# Mutations in a minibinder against a DUF86 domain-containing protein

The target is a DUF86 domain-containing protein from Thermoprotei.

Target sequence: MGAVERILKLLLYYTSLLDNVKVEDLDDVYKFFSAVYMLQAQAQALIDIAVKAAAALGMEVEGYIDAGVKLRTAGVIDEDEFKRYRAVVRFRNIVVHQYGAVDAAVVKRIVRDREYREVAKLAVKIVEELRRRGADP

Starting binder sequence: SKEFKRILFAKFLIFIRQQLKRFLKSSKVSKSSKRDALSLYNNVNKVKSLFEGSDEPDPEALLSLIKDEIKKVMM

Predicted structure:
């Protein structure tokens, strides 16, 4: 099993953990920060997949957002999927660099609407497209 | 399960510790905010040490030592 597929399994594991989180749980400080951690871990896994995928397609990646630009240029993801990828990178950067700027309403929305599941779908699509192109990293 | 709760708590402690470490390195933070974050960072490290040194750690008991301070400082 290649490195990208290993990262995908980790991402899907965090997705399954997030499925157990209820919006009302997020009023508890421990459950809130545990959810933020899982969202950050899922986001980082998607970014790692995107960077490795762009590199596997022979592209020089100049940062996390650029990985998504390259995948869109290569037709691996469409414009809406790129916008979601970009939002994931921005959320991850807030969590990593600005711990006090994490908006509880945003975390609640992501859990309430199960938005993290769209992240998982995007990761699966990227990995499947790499496989279809014979770029099995 | 008790093992799953212990794994999640370990990851939580690592995450909180990393967030505080990054905050403490920031040049844009006031001295009083850094004092509060440093106090919490030291308490998180103590809880982490107790957790790692116990044969059968109790995450809820250990969390109770820092939970209110986390809420005050980080929320």
């Amino acid at each position: 099993m290649g490195a990208v597929e290993r990262i995908l399994k980790l991402l899907l594991y965090y997705t399954s953990l997030l499925d157990n989180v209820k919006v009302e749980d997020l009023d508890d400080v421990y459950k809130f920060f545990s959810a933020v951690y899982m969202l950050q871990a899922q986001a980082q896994a998607l970014i790692d997949i995107a960077v490795k995928a762009a590199a596997a397609l022979g592209m020089e990646v100049e940062g996390y957002i650029d990985a998504g630009v390259k995948l869109r240029t290569a037709g691996v993801i469409d414009e809406d999927e790129f916008k979601r990828y970009r939002a994931v990178v921005r959320f991850r950067n807030i969590v990593v660099h600005q711990y006090g700027a994490v908006d509880a309403a945003v975390v609640k929305r992501i859990v309430r609407d199960r938005e993290y599941r769209e992240v998982a779908k995007l990761a699966v699509k990227i990995v499947e497209e790499l496989r279809r192109r014979g770029a099995d990293p | 399960s008790k093992e799953f709760k212990r794994i999640l708590f370990a990851k939580f402690l690592i995450f909180i510790r990393q967030q505080l470490k990054r905050f403490l390195k920031s040049s844009k933070v006031s001295k009083s905010s850094k004092r509060d974050a440093l106090s919490l960072y030291n308490n998180v490290n103590k809880v982490k040490s107790l957790f790692e040194g116990s044969d059968e750690p109790d995450p809820e008991a250990l969390l109770s030592l820092i939970k209110d301070e986390i809420k005050k400082v980080m929320m």

All structures and binding effects here are computed predictions that would need testing by experiment.

## Step 1: K67L

If K67L is made, the binder is predicted to bind worse than the starting design, our first incumbent. K67, on binder helix 3, forms a salt bridge with target D28 and rests against target V29. Leucine offers hydrocarbon but no charge, and the variant has no reliably placed complex. The lost charge may be the cause. The incumbent stays.

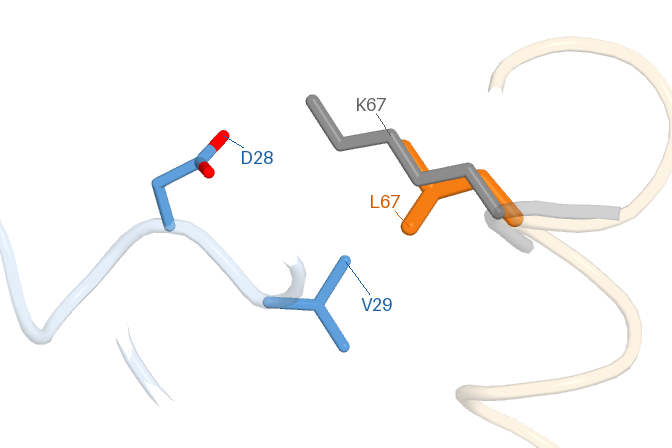
K67L laid onto the earlier pose near target D28 and V29, with the old side chain gray, the new one orange and target residues blue. Here and below, any dashes link polar atoms that lie close in one sampled model; the text counts only contacts that most of the models share.

## Step 2: L8F and K67H

With L8F and K67H, predicted binding falls below the incumbent's. L8, on binder helix 1, lies against target Y30. Phenylalanine may crowd that site, while histidine, shorter than lysine and mostly neutral, is a weaker partner for target D28. The binding mode becomes uncertain, and neither mutation can be blamed alone.

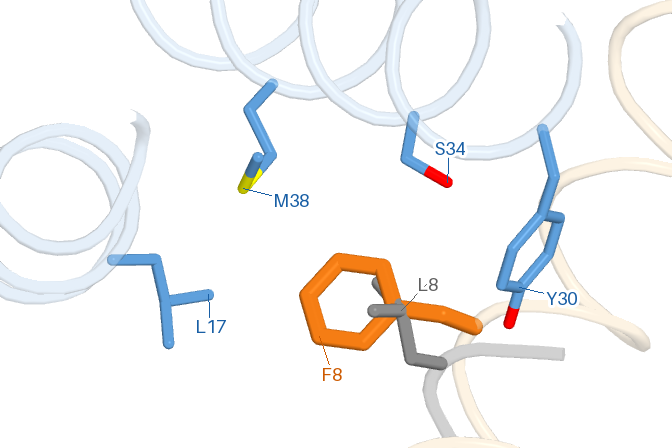
L8F with target L17, Y30, S34 and M38.

## Step 3: R22T

Here R22T is examined, and modelled binding is about unchanged. R22, on binder helix 1, touches target V96 and hydrogen-bonds to its backbone. The shorter threonine contacts target H97 instead, which may offset the loss. The incumbent keeps arginine.

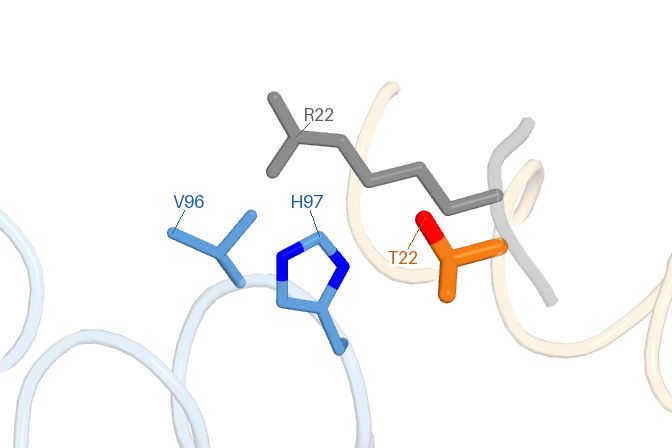
R22T with target V96 and H97.

## Step 4: F4L and M75A

With F4L and M75A, the complex is expected to form less readily. Binder F4 meets target L17, while M75, at the binder's other end, covers target V29, F32 and F33. Both mutations shrink a hydrophobic side chain, so burying less surface could explain why no dependable pose emerges. The pair is dropped.

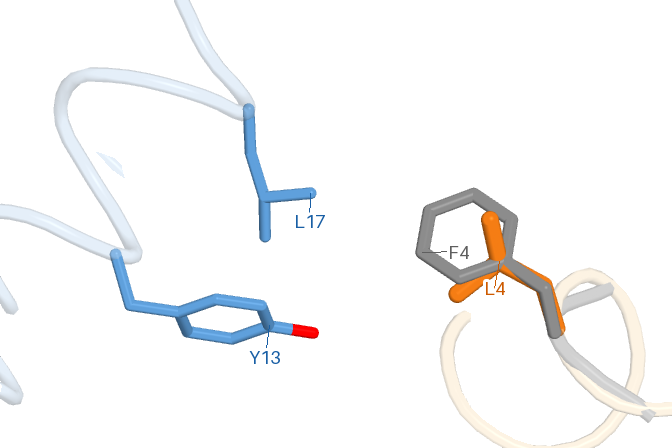
F4L laid onto the earlier pose near target Y13 and L17.

## Step 5: R22P and L63A

For R22P with L63A, the prediction is reduced binding. Proline cannot reproduce arginine's hydrogen bond to target V96 and tends to disrupt helices. Alanine removes most of the helix 3 side chain that leans on target Y30. Either could account for the poorly defined complex, and neither is kept.

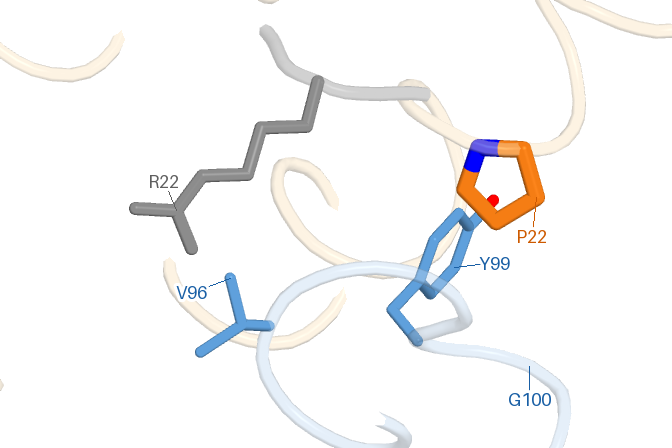
R22P laid onto the earlier pose near target V96, Y99 and G100.

## Step 6: F9I and F15W

If F9I and F15W are made, binding is expected to weaken. On binder helix 1, F9 contacts target Y30 through packing and a backbone hydrogen bond, and F15 sits among target V36, Y37 and V95. Tryptophan may be too large there, and β-branched isoleucine may replace a flat ring poorly. Without a trustworthy pose these remain guesses. The incumbent stands.

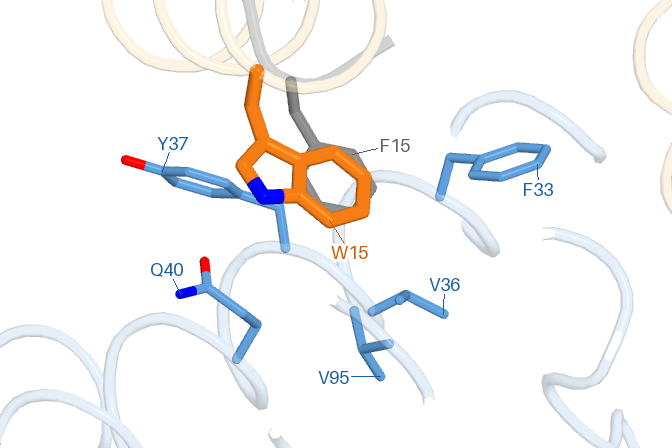
F15W with target F33, V36, Y37 and V95.

## Step 7: F23M

Here F23M is examined, and it enhances predicted binding. Both side chains, on binder helix 1, touch target Y99. That tyrosine now also meets the binder's own V29, in a loop, and loses binder M74. Flexible methionine may let the ring settle more comfortably. This variant becomes the incumbent.

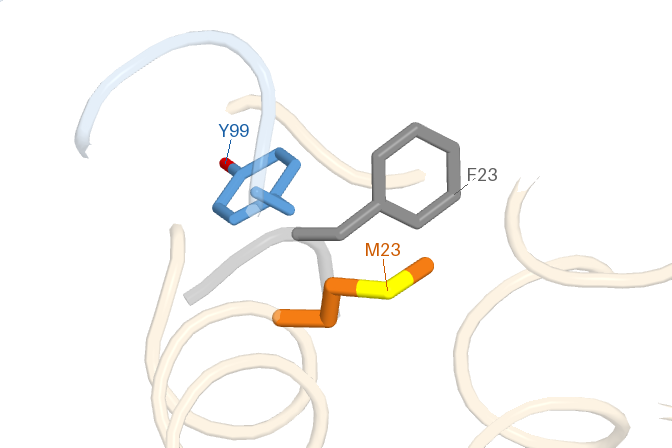
F23M with target Y99.

## Step 8: F9E

With F9E, the complex is predicted to form far less readily. The binder ring that lies against target Y30 gives way to a carboxylate, and no clear binding mode remains. Lost packing and the cost of partly burying a charge are plausible causes. F9 stays.

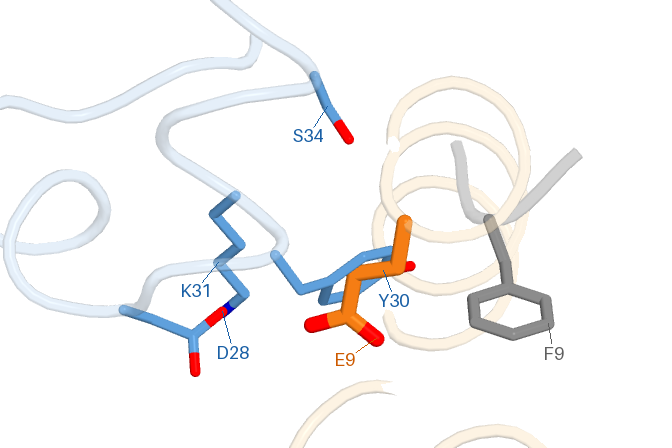
F9E laid onto the earlier pose near target D28, Y30, K31 and S34.

## Step 9: M23L and V29I

For the binder mutations M23L and V29I, the prediction is weaker binding. Leucine still reaches target Y99, but isoleucine in the loop makes no lasting target contact, and binder Q19 loses Y99 too. The fit around this tyrosine seems sensitive to shape, since both mutations preserve hydrophobicity. Neither is carried forward.

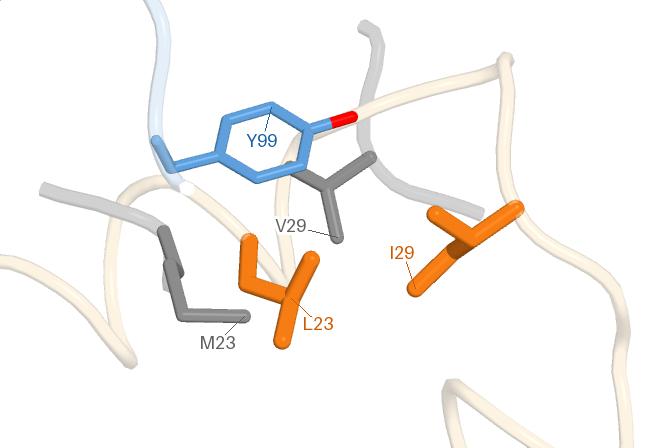
Binder M23L and V29I with target Y99.

## Step 10: K5E

If K5E is made, the binder is predicted to bind far better. K5, early in binder helix 1, offers only a backbone hydrogen bond to target Y30. Glutamate lies along target K31 and forms a salt bridge with it, probably turning repulsion into attraction. Nearby, binder F4, I7 and L8 gain contacts with target V21, L17 and K31, respectively.

The gain comes even though binder F9 loses its backbone hydrogen bond and binder K67 loses target D28 and V29. The salt bridge from step 1 therefore seems dispensable in this setting. K5E joins F23M in the incumbent.

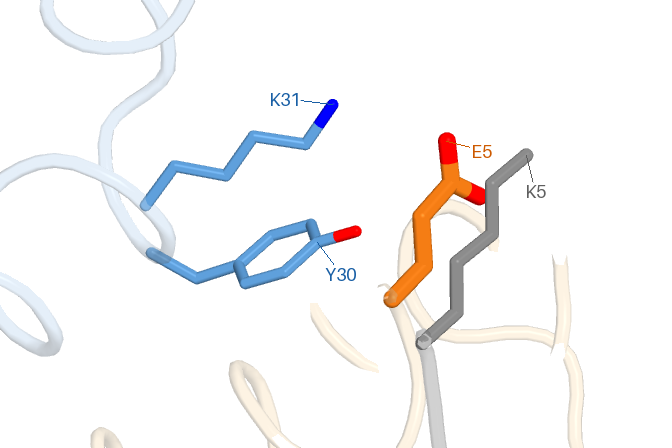
K5E with target Y30 and K31.

## Step 11: S33R and I70V

With S33R and I70V, computed binding surpasses the incumbent's. On binder helix 2, S33 has no lasting target contact, and arginine only grazes target Y99. On helix 3, I70 brushes target V29 and F33, whereas the smaller valine settles against F33.

Elsewhere, binder F15 gains target G100, binder E60 gains target Y30, and binder R22 hydrogen-bonds to the backbone of target V96, while binder Q19 loses its bond to the backbone of target V95. This suggests a small reseating, for which neither mutation alone can be credited. Both enter the incumbent.

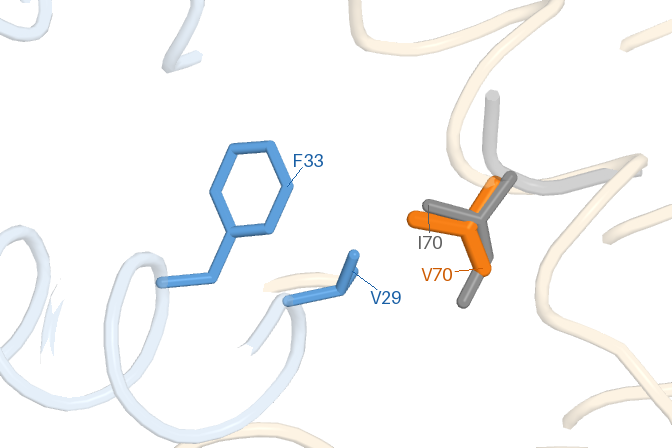
I70V with target V29 and F33.

## Step 12: L63F

Here L63F is examined, and predicted binding stays about the same. Either side chain on binder helix 3 contacts target V29 and Y30. Binder M75 gains target V29, but binder L8 and E60 lose target Y30, and binder I16 loses target F33. The ring seems to fit at its neighbours' expense, and leucine is retained.

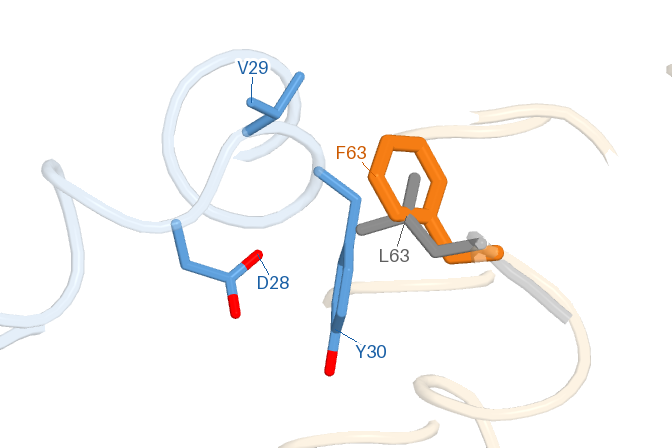
L63F with target D28, V29 and Y30.

## Step 13: I14S

With I14S, the complex is expected to form less readily. I14, on binder helix 1, rests on target Y37, while small, polar serine holds no persistent contact. Binder E60 and M75 also lose target Y30 and F32, respectively. Hydrophobic cover for Y37 appears useful, and I14 stays.

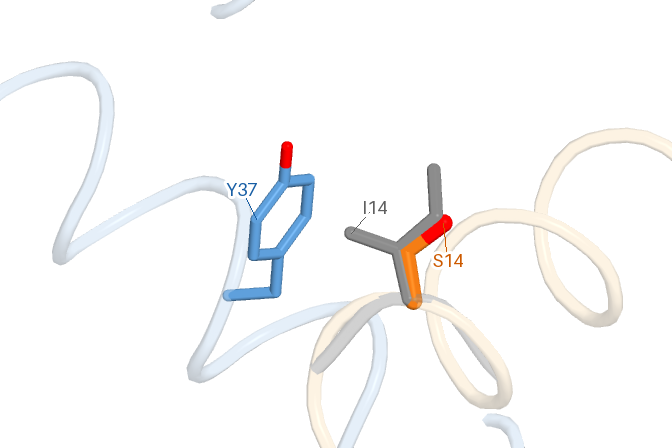
I14S with target Y37.

## Step 14: F12M

For F12M, the prediction is a large loss of binding. F12, on binder helix 1, touches two target rings, Y30 and F33. Methionine is also hydrophobic, yet gives no credible pose. The exchange that helps at binder position 23 thus hurts here, perhaps because this site needs a rigid aromatic face. F12 is kept.

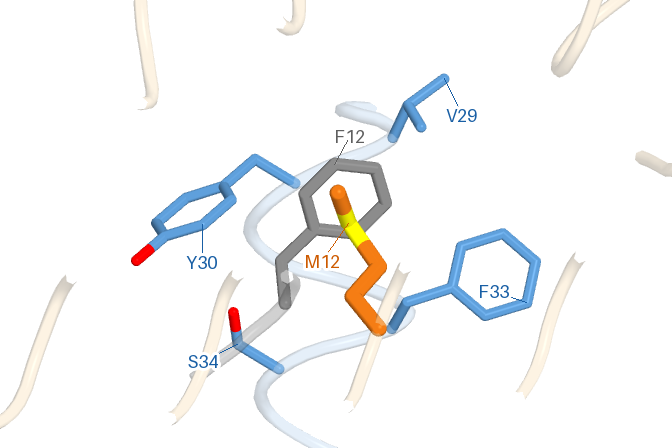
F12M with target V29, Y30, F33 and S34.

## Step 15: F15V and E60Q

If F15V and E60Q are made, modelled binding worsens. Valine keeps target F33 and Y37 but no longer reaches V36, V95 or G100. On binder helix 3, glutamine replaces a like-charge approach to target D28 with a hydrogen bond, though it gives up target Y30. Binder F4 and M75 also lose target V21 and F32, respectively. Lost packing plausibly outweighs any electrostatic relief, and the pair is dropped.

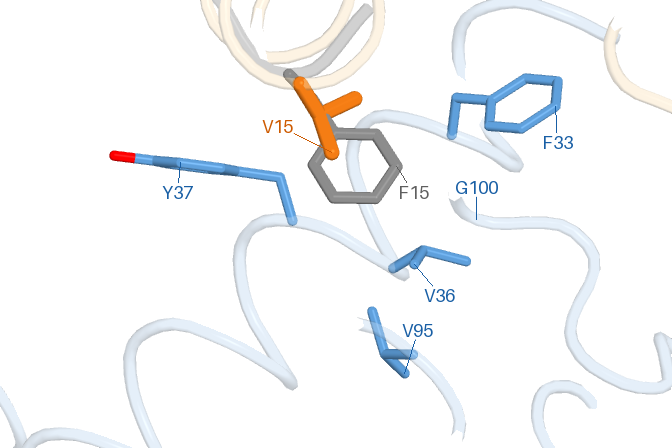
F15V with target F33, V36, Y37, V95 and G100.

## Step 16: L8Y and V70N

With L8Y and V70N, predicted binding falls far below the incumbent's. Binder L8 nestles among target Y30, K31, S34 and M38, where tyrosine may not fit. Asparagine puts a polar amide where binder V70 meets target F33. The complex cannot be placed with confidence, the two effects cannot be separated, and neither mutation is kept.

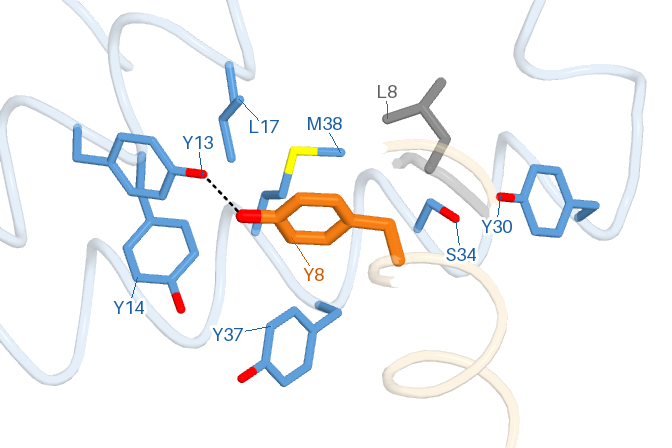
L8Y with target residues including L17, Y30, S34, Y37 and M38.

## What this target wants from a binder

The best design carries K5E, F23M, S33R and I70V. It is predicted to bind far better than the start, with a confidently modelled interface.

Final binder sequence: SKEFERILFAKFLIFIRQQLKRMLKSSKVSKSRKRDALSLYNNVNKVKSLFEGSDEPDPEALLSLIKDEVKKVMM

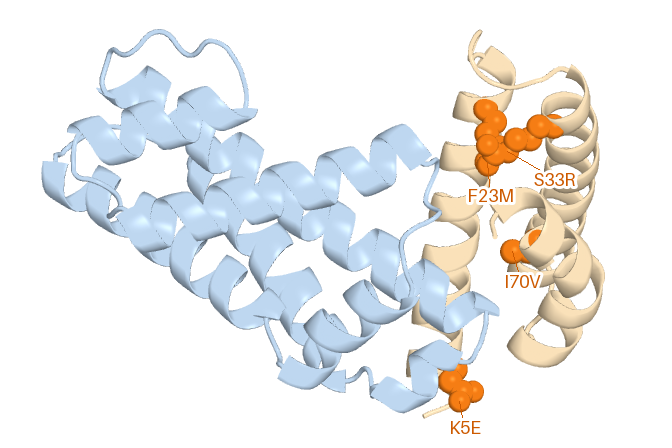
The final complex, with the target pale blue, the binder pale orange and side chains that differ from the start as orange spheres.

The predictions favor a hydrophobic face on binder helix 1 laid across target Y30, F33 and Y37. Single mutations support phenylalanine at binder positions 9 and 12 most strongly, followed by isoleucine at 14. Paired mutations suggest, less firmly, keeping binder F4, L8 and F15. Helix 3 and the binder's tail add nonpolar cover for target F33 through V70, M74 and M75, and lysine is preferred to leucine at binder position 67.

Around this core, the predictions favor glutamate at binder position 5, facing target K31, and flexible methionine at 23, which joins the binder's V29 against target Y99. Binder position 22 tolerates threonine, and 63 tolerates phenylalanine. The changes to avoid are a positive charge at binder position 5, polar side chains against the target's central aromatic rings, and, in most cases tried, shrinking or enlarging the hydrophobic residues in the core of the helix 1 interface.